Biochemist: The surface this nanobody covers is a largely helical patch of charged and hydrophobic side chains. It belongs to a Prolixibacteraceae protein containing the putative catalytic core domain of the NTP pyrophosphohydrolase MazG.

Target: METVAVEGKSLNQLSELCHSIAKEKGFWDEKRNIGEALMLVVTELAEAMEAHRKQDDANFKEELADTFIRLLDLCGGLGIDIEEEIHQKTLVNKKRPYKHGKIC

Starting nanobody: QVQLVESGGGLVQPRGSLRLSCAASGFTDTIKLMSWYRQAPGKEREMVSTIIISIGLTNYSDSVKGRFTISRDNAKNTVYLHMNSLKPEDTAVYYCNAVTRDGRPWGQGTQVTVSS

Here is the predicted structure of the unmutated complex.
């Protein structure tokens, strides 16, 4: 059993950490299908929606964490600088008109 | 645990059609996602189509998009692959796969052969 510290890490550092754990657990031993990986992220969000409907706050938070872990693993595996992508998108979003930007 | 059994494979002429079935049994409420993969001789296994069981969202490889349709019957715990406009390059063993809370079981495969 291992413990993992996430406090104080940047988003790119968390992405590297999530990806290294996924590799250790064998999830990248074979060529990863990107579409399937994305579909699995969607399943975690679907579980979060169900937890919310049931007012299961603990499970809701867990499923949100699972969502981020899967996305960060994928970014790490694909070599995506997610902090830079978010930075550039945030600059664009700050310029959008009120409610016409469709944030999220 | 979840067991998967494929059926519906066979020999078909080019531009023909087949329907594959994958019946799931066991702890089927744990299934998040079901997929069809295929493997031709000497090639790596590749994803063909996938479906999220709870919401019905689908995805297809480019090689089959527009020709194949994945669907589900949740009452029977079964997914289908409707294959139309079949080509010789679709010849492969087709495998059903599920991603569950506890694992990623595979079926034993069903042979599809497209020949004139």
């Amino acid at each position: 059993m291992e413990t993992v510290a996430v406090e104080g890490k940047s988003l790119n550092q968390l992405s590297e950490l999530c990806h290294s754990i996924a590799k250790e657990k064998g999830f990248w031993d074979e060529k990863r299908n990107i579409g399937e990986a994305l579909m699995l992220v969607v399943t975690e969000l679907a579980e979060a929606m169900e937890a919310h409907r049931k007012q299961d706050d603990a499970n809701f938070k867990e499923e949100l964490a699972d969502t981020f872990i899967r996305l960060l693993d994928l970014c790490g595996g694909l070599g995506i600088d997610i902090e830079e992508e978010i930075h550039q998108k945030t600059l664009v979003n700050k310029k959008r008109p009120y409610k016409h930007g469709k944030i999220c | 645990q979840v067991q998967l059994v494929e059926s519906g494979g066979g020999l078909v002429q080019p531009r023909g059609s087949l329907r594959l079935s994958c019946a799931a049994s066991g702890f089927t409420d744990t299934i998040k996602l079901m997929s069809w993969y295929r493997q031709a001789p000497g090639k790596e296994r590749e994803m063909v189509s996938t479906i999220i069981i709870s919401i019905g969202l689908t995805n297809y490889s480019d090689s089959v998009k527009g020709r194949f349709t994945i669907s589900r019957d949740n009452a029977k715990n079964t997914v289908y692959l409707h294959m139309n406009s079949l080509k010789p390059e679709d010849t492969a063993v087709y495998y059903c796969n599920a991603v569950t809370r506890d694992g990623r079981p595979w079926g034993q495969g069903t042979q599809v052969t497209v020949s004139s």

Structural biologist: Every structure and binding verdict here comes from computation, with no measurement behind it. Numbering is sequential along each chain, without an antibody scheme, and all substitutions are in the binder.

Biochemist: How does a candidate with p.Arg101Glu and p.Gly103Ser, both in CDR3, compare with the start?

Structural biologist: The modelled interaction is essentially unchanged, so the start remains the running best. Neither original residue holds a steady contact. Ser103 adds none, and Glu101 lies near the like charges of target Glu47 and Asp66.

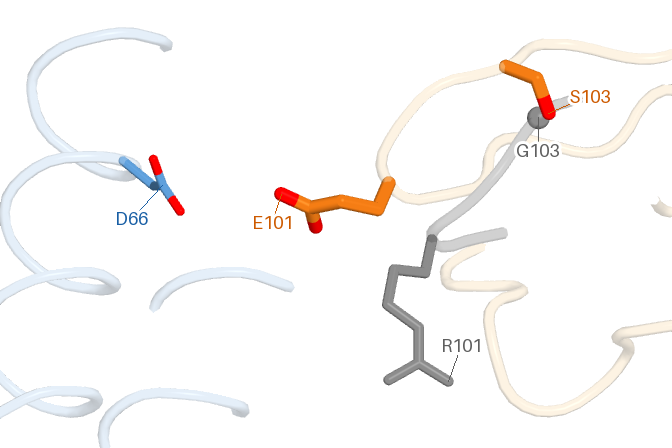
Close-up of p.Arg101Glu and p.Gly103Ser with target Asp66, showing old side chains in gray, new ones in orange and target residues in blue. Here and below, any dashes link polar atoms that lie close in one sampled model; the discussion ignores those that don't recur across predictions.

Biochemist: What about p.Leu33Ala in CDR1 with p.Leu57Ile in CDR2?

Structural biologist: The calculation disfavors them. In the running best, Leu33 lies against target Glu36, Met39 and Leu40, and Leu57 also meets Met39. Alanine offers less hydrophobic surface and isoleucine a different shape, but the candidate has no reliable pose to show which matters.

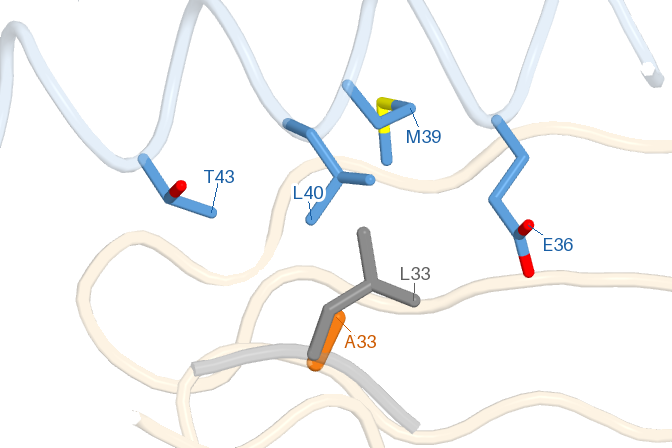
The p.Leu33Ala variant laid onto the earlier design's pose, with target Glu36, Met39, Leu40 and Thr43.

Biochemist: And p.Thr58Val in CDR2 with p.Arg104Ala in CDR3?

Structural biologist: The modelled interaction gets weaker, and the binder's placement becomes uncertain. Thr58 only grazes target Met39, whereas Arg104 forms a salt bridge with target Glu36. Alanine cannot pair with that acid, which makes it the likelier cause.

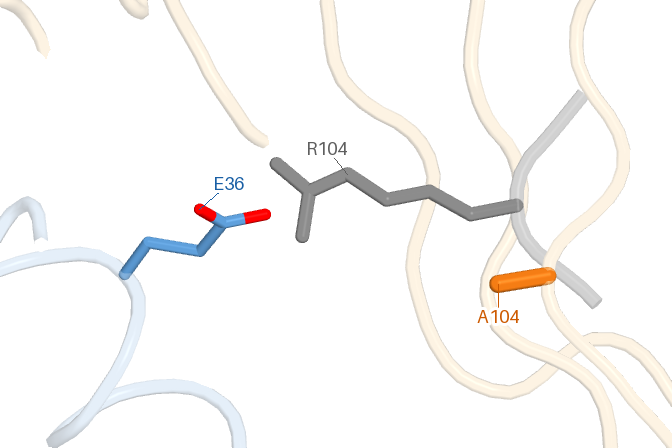
Close-up of p.Arg104Ala with target Glu36.

Biochemist: How do p.Ile51Phe and p.Ile55Val fare in CDR2?

Structural biologist: They are disfavored by the calculation, so we keep the start. Ile51 has no lasting target contact and Ile55 just brushes target Val42, so contacts explain little. A bulky phenylalanine might disturb the loop, but no dependable pose emerges.

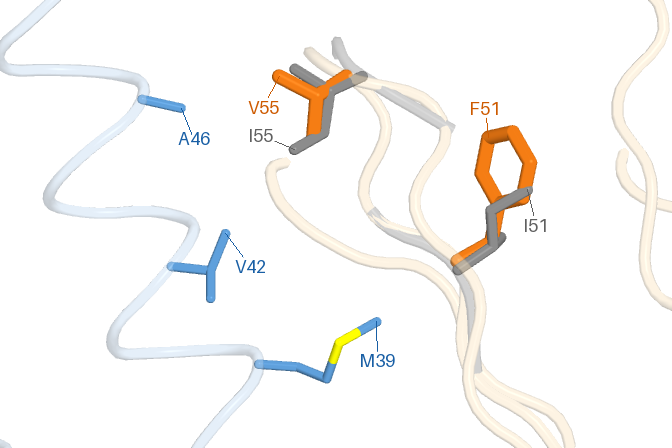
Close-up of p.Ile55Val and p.Ile51Phe with target Met39, Val42 and Ala46.

Biochemist: What happens with p.Ile52Thr in CDR2 and p.Arg101Glu?

Structural biologist: The modelled interaction gets stronger, making this the running best. Thr52 keeps isoleucine's contacts with target Met39 and Thr43 but lets go of Val42, while Glu101 skims target Lys25. Binder Ser54 gains a hydrogen bond to target Thr43, Val99 reaches target Phe27, and Arg45 pairs with target Glu30. Binder Lys32 also escapes the like charge of target Arg70. Perhaps the smaller threonine lets the binder settle differently, though neither substitution is isolated.

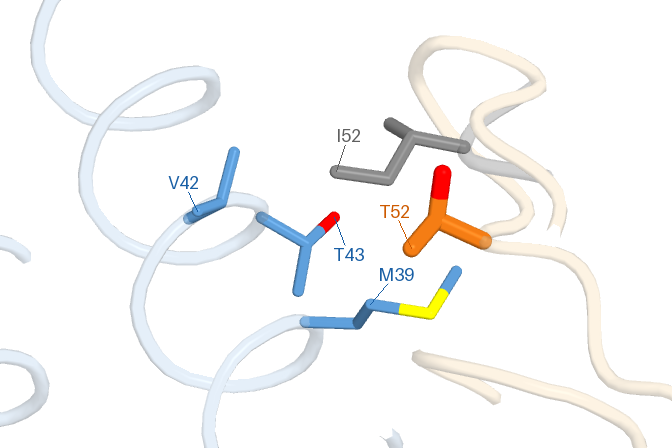
Close-up of p.Ile52Thr with target Met39, Val42 and Thr43.

Biochemist: Building on that, what of p.Leu33Phe with p.Thr50Asp in CDR2?

Structural biologist: The calculation strongly disfavors this candidate and finds no convincing pose. Leu33 fits against target Glu36 and Leu40, where a rigid ring may be too large. Thr50 rests on target Met39, a poor partner for a charged aspartate.

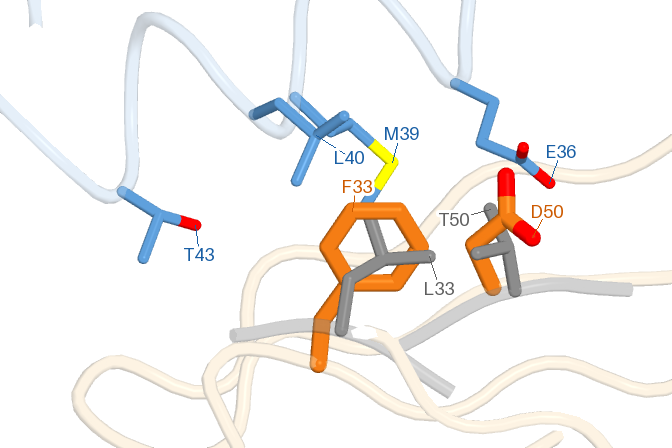
Close-up of p.Leu33Phe and p.Thr50Asp with target Glu36, Met39, Leu40 and Thr43.

Biochemist: And p.Ser54Thr in CDR2 together with p.Arg104Asn?

Structural biologist: The modelled interaction gets much weaker, with no trustworthy placement. Threonine retains the hydroxyl that Ser54 offers target Thr43, although its methyl could crowd the site. Asparagine lacks the reach and charge with which Arg104 touches target Phe27 and pairs with Glu36.

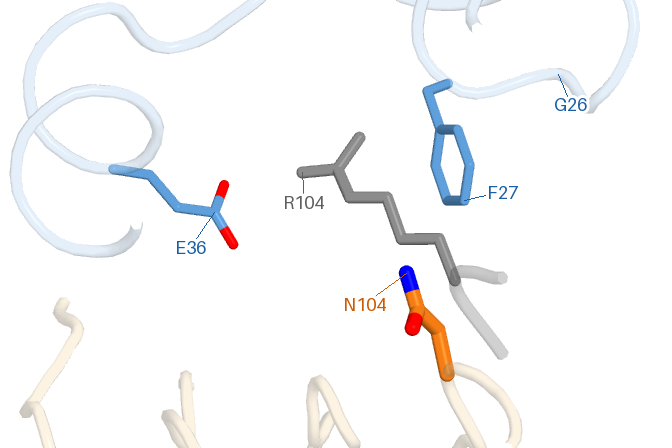
Close-up of p.Arg104Asn with target Gly26, Phe27 and Glu36.

Biochemist: What do p.Val99Ile and p.Gly103Gln do in CDR3?

Structural biologist: They are favored by the calculation, and both carry forward. Ile99 keeps valine's contacts with target Phe27 and Leu40 and extends to Glu36. Position 103 stays peripheral, with glutamine just brushing Phe27. Binder Lys32 adds packing on target Leu40 and a salt bridge to Glu63, while Tyr37 closes against target Glu36, so the gain may be spread across the interface.

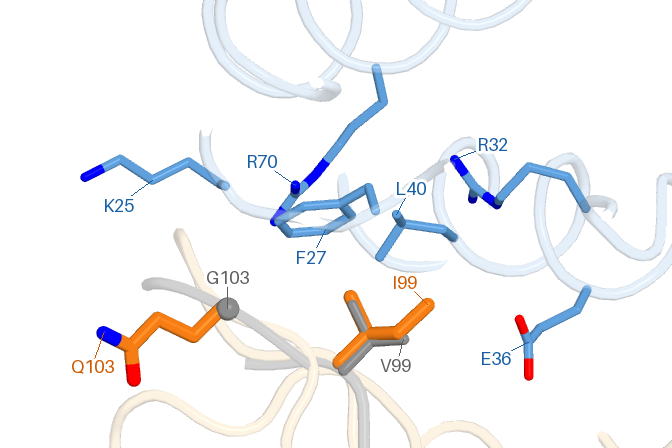
Close-up of p.Val99Ile and p.Gly103Gln with target Lys25, Phe27, Arg32, Glu36, Leu40 and Arg70.

Biochemist: Suppose the candidate has p.Thr50Arg, plus p.Asp102Tyr in CDR3?

Structural biologist: Then the modelled interaction gets far weaker. Arg50 keeps threonine's contact with target Met39, adds Gly35 and Glu36, and hydrogen-bonds to Asn33. Tyr102 remains as marginal as aspartate. However, binder Lys32 loses its packing on target Leu40 and Glu44 and its bridge to Glu63. The added bulk may shift the binder, trading useful contacts for poorer ones.

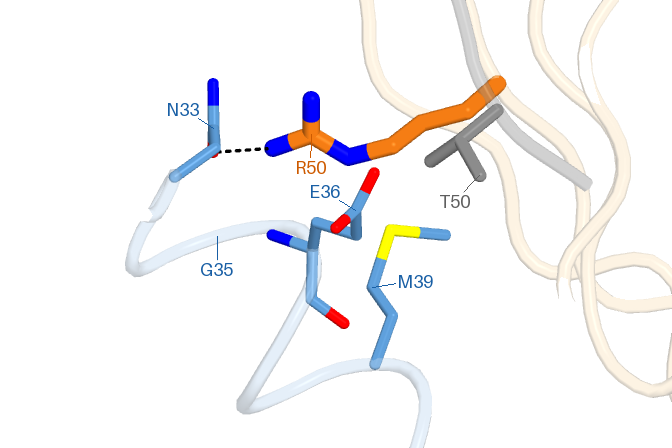
Close-up of p.Thr50Arg with target Asn33, Gly35, Glu36 and Met39.

Biochemist: What about the reversions p.Thr52Ile and p.Glu101Arg?

Structural biologist: They are heavily disfavored by the calculation. Ile52 regains target Val42, but position 101 loses the backbone hydrogen bond to target Arg70 that it has in the running best. Binder Lys32 again gives up its packing on target Leu40 and Glu44 and the Glu63 bridge.

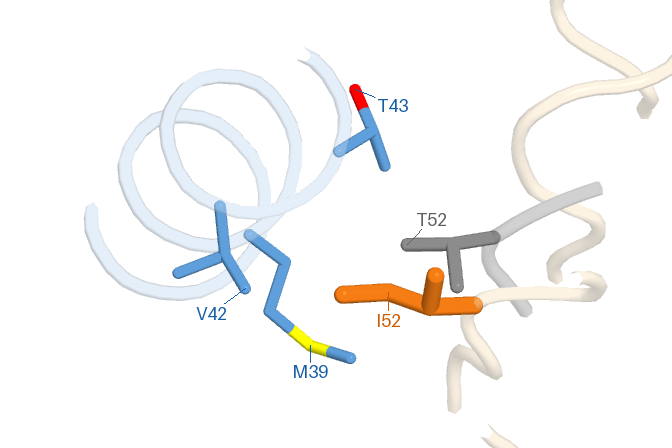
Close-up of p.Thr52Ile with target Met39, Val42 and Thr43.

Biochemist: And p.Thr52Ile paired instead with p.Leu57Tyr?

Structural biologist: A much weaker modelled interaction results. Tyr57 meets target Met39 as leucine does, and Ile52 again reaches Val42. Binder Lys32 suffers the same losses and now sits near target Arg70, a like charge. The recurring pattern suggests that isoleucine at 52 seats the binder less well.

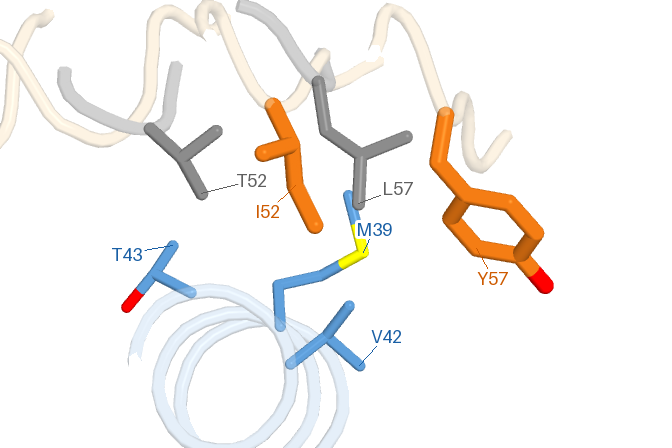
Close-up of p.Thr52Ile and p.Leu57Tyr with target Met39, Val42 and Thr43.

Biochemist: How does p.Ile55Val fare alongside p.Glu101Arg?

Structural biologist: The calculation is indifferent, and the running best stands. Val55 loosens isoleucine's contact with target Ala46. Arg101 keeps the backbone bond to target Arg70 and adds a salt bridge to Glu62. These effects could cancel, but tolerance here points toward Ile52 and Phe51 as the troublemakers in the earlier pairings.

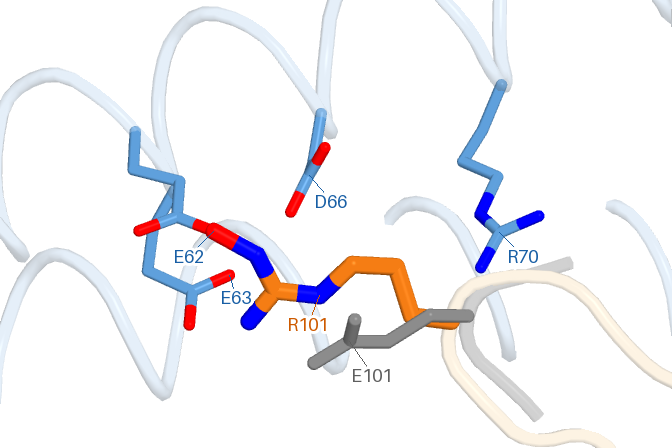
Close-up of p.Glu101Arg with target Glu62, Glu63, Asp66 and Arg70.

Biochemist: What of p.Ser54Arg, p.Leu57Ile, p.Ile99Met and p.Arg104Tyr together?

Structural biologist: The calculation disfavors them by a wide margin. Arg54 swaps the hydrogen bond to target Thr43 for a salt bridge with Glu50, close to the target's positive Lys54. Ile57 stays on target Met39, while Met99 retains only Leu40. Tyr104 still touches target Phe27 but replaces the Glu36 salt bridge with a hydrogen bond. Binder Thr100 also loses its backbone bond to target Arg70, so the blame cannot be pinned down.

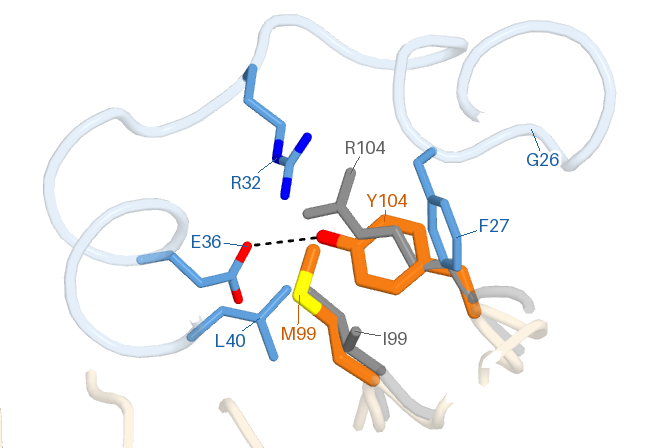
Close-up of p.Arg104Tyr and p.Ile99Met with target Gly26, Phe27, Arg32, Glu36 and Leu40.

Biochemist: And p.Asn59Asp in CDR2 with p.Ile99Ala, p.Gln103Ser and p.Arg104Lys?

Structural biologist: The modelled interaction gets stronger, and this set becomes the running best. Lys104 preserves the Glu36 salt bridge and Phe27 packing on the target. It drops arginine's hydrogen bond to the Phe27 backbone but avoids the like charge of target Arg32, which may help. Asp59 stays on target Met39, Ser103 remains peripheral, and Ala99 keeps only target Leu40. Evidently position 99 need not be large, though no single substitution can take the credit.

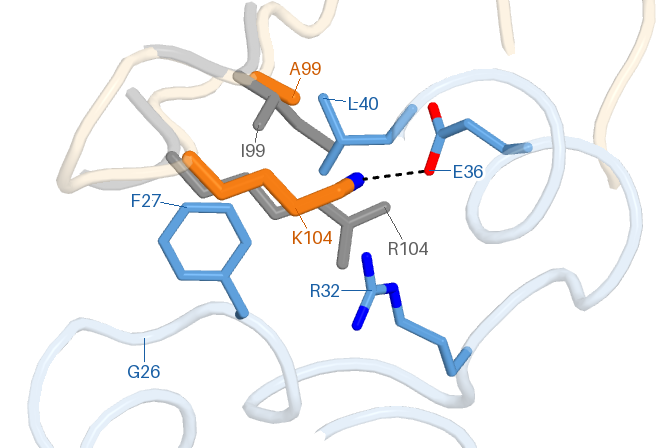
Close-up of p.Arg104Lys and p.Ile99Ala with target Gly26, Phe27, Arg32, Glu36 and Leu40.

Biochemist: How about p.Lys32Leu in CDR1, with p.Ser54Gly, p.Leu57Ile and p.Thr100Ser?

Structural biologist: That candidate is sharply disfavored by the calculation. Leu32 lies against target Leu40 and Thr43 but cannot replace lysine's salt bridges to Glu44 and Glu47. Gly54 has no hydroxyl for target Thr43, and binder Thr52 loses that residue too. Ile57 and Ser100 preserve their predecessors' contacts, so the missing polar interactions are the likeliest explanation.

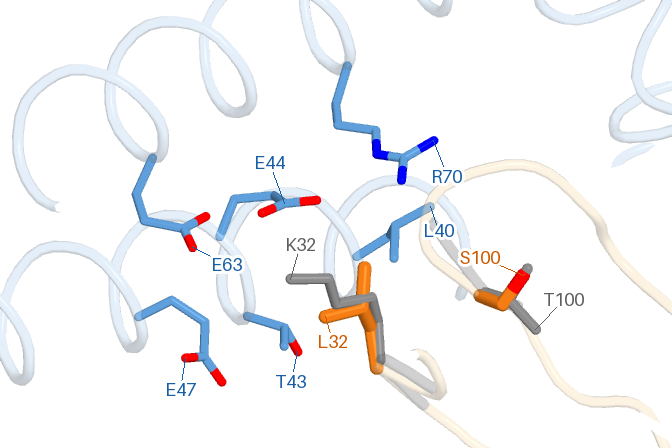
Close-up of p.Lys32Leu and p.Thr100Ser with target Leu40, Thr43, Glu44, Glu47, Glu63 and Arg70.

Biochemist: What happens with p.Lys32Arg, p.Asp59Asn, and the CDR3 pair p.Asn97Leu and p.Glu101Phe?

Structural biologist: The modelled interaction gets considerably weaker. Arg32 keeps the salt bridge to target Glu44 but trades the one with Glu47 for Glu63, and leaves Leu40. Phe101 loses the backbone bond to target Arg70, and binder Lys104 switches from target Glu36 to Glu30. Contacts at 59 and 97 are unchanged. Keeping the positive charges may not suffice when their partners change.

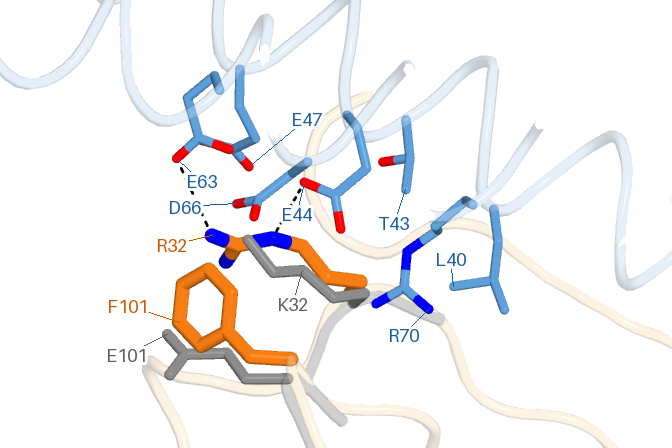
Close-up of p.Lys32Arg and p.Glu101Phe with target Leu40, Thr43, Glu44, Glu47, Glu63, Asp66 and Arg70.

Biochemist: And p.Ser35Asp in CDR1 with p.Leu57Tyr?

Structural biologist: The calculation strongly disfavors the pair. Ser35 hydrogen-bonds to target Glu36, whereas Asp35 presses a negative charge against it, and framework Tyr37 loses its own hydrogen bond and packing there. Tyr57 still meets target Met39. Repulsion is the natural inference, though the tyrosine may contribute.

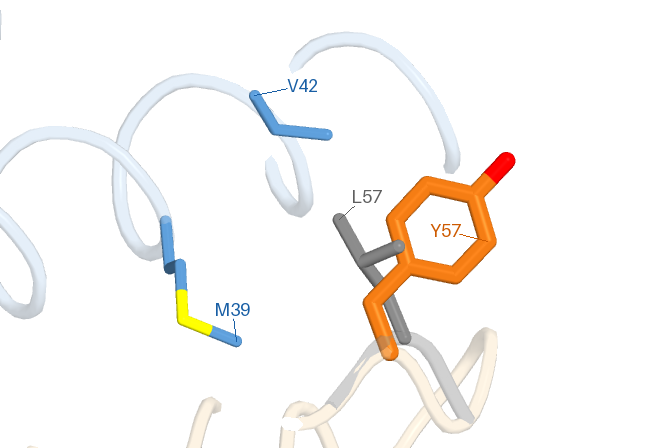
Close-up of p.Leu57Tyr with target Met39 and Val42.

Biochemist: Which design comes out best overall?

Structural biologist: The one carrying p.Ile52Thr, p.Asn59Asp, p.Val99Ala, p.Arg101Glu, p.Gly103Ser and p.Arg104Lys relative to the start. Its modelled interaction is far stronger than the starting nanobody's, with moderate confidence in the predicted interface.

Final design: QVQLVESGGGLVQPRGSLRLSCAASGFTDTIKLMSWYRQAPGKEREMVSTITISIGLTDYSDSVKGRFTISRDNAKNTVYLHMNSLKPEDTAVYYCNAATEDSKPWGQGTQVTVSS

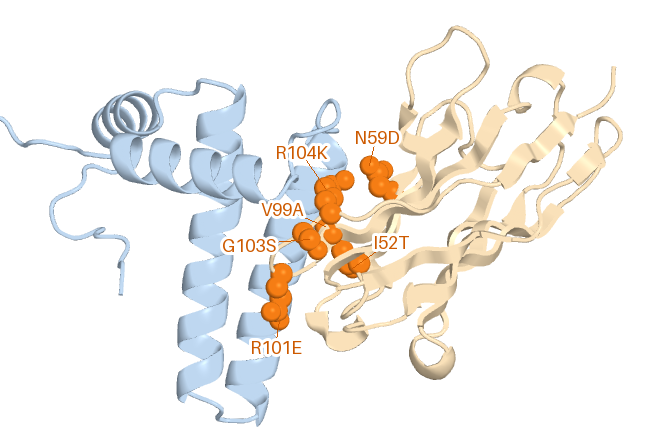
The whole final complex, with the target pale blue, the binder pale orange and side chains that differ from the start as orange spheres.

Biochemist: So what does this target want from a binder?

Structural biologist: The predictions favor complementary partners for its acids: binder Lys32 for target Glu44 and Glu47, and a long positive side chain at 104 with the hydroxyls of Ser35 and Tyr37 for target Glu36. Between these, they favor modest side chains over target Met39 and Leu40, namely Leu33, Thr50, Thr52 and Leu57, with alanine sufficient at 99. They also favor keeping Ser54's hydrogen bond to target Thr43 and the backbone bonds from 100 and 101 to target Arg70. Position 101 can accept either charge, and 103 appears permissive.

Because the substitutions come in groups, the warnings are inferences too. The predictions argue against an acid at 35, charge at 50, isoleucine at 52, aromatic rings at 33 or 57, and a neutral residue at 32 or 104. An extra contact seems a poor bargain when it disturbs the salt bridges already in place.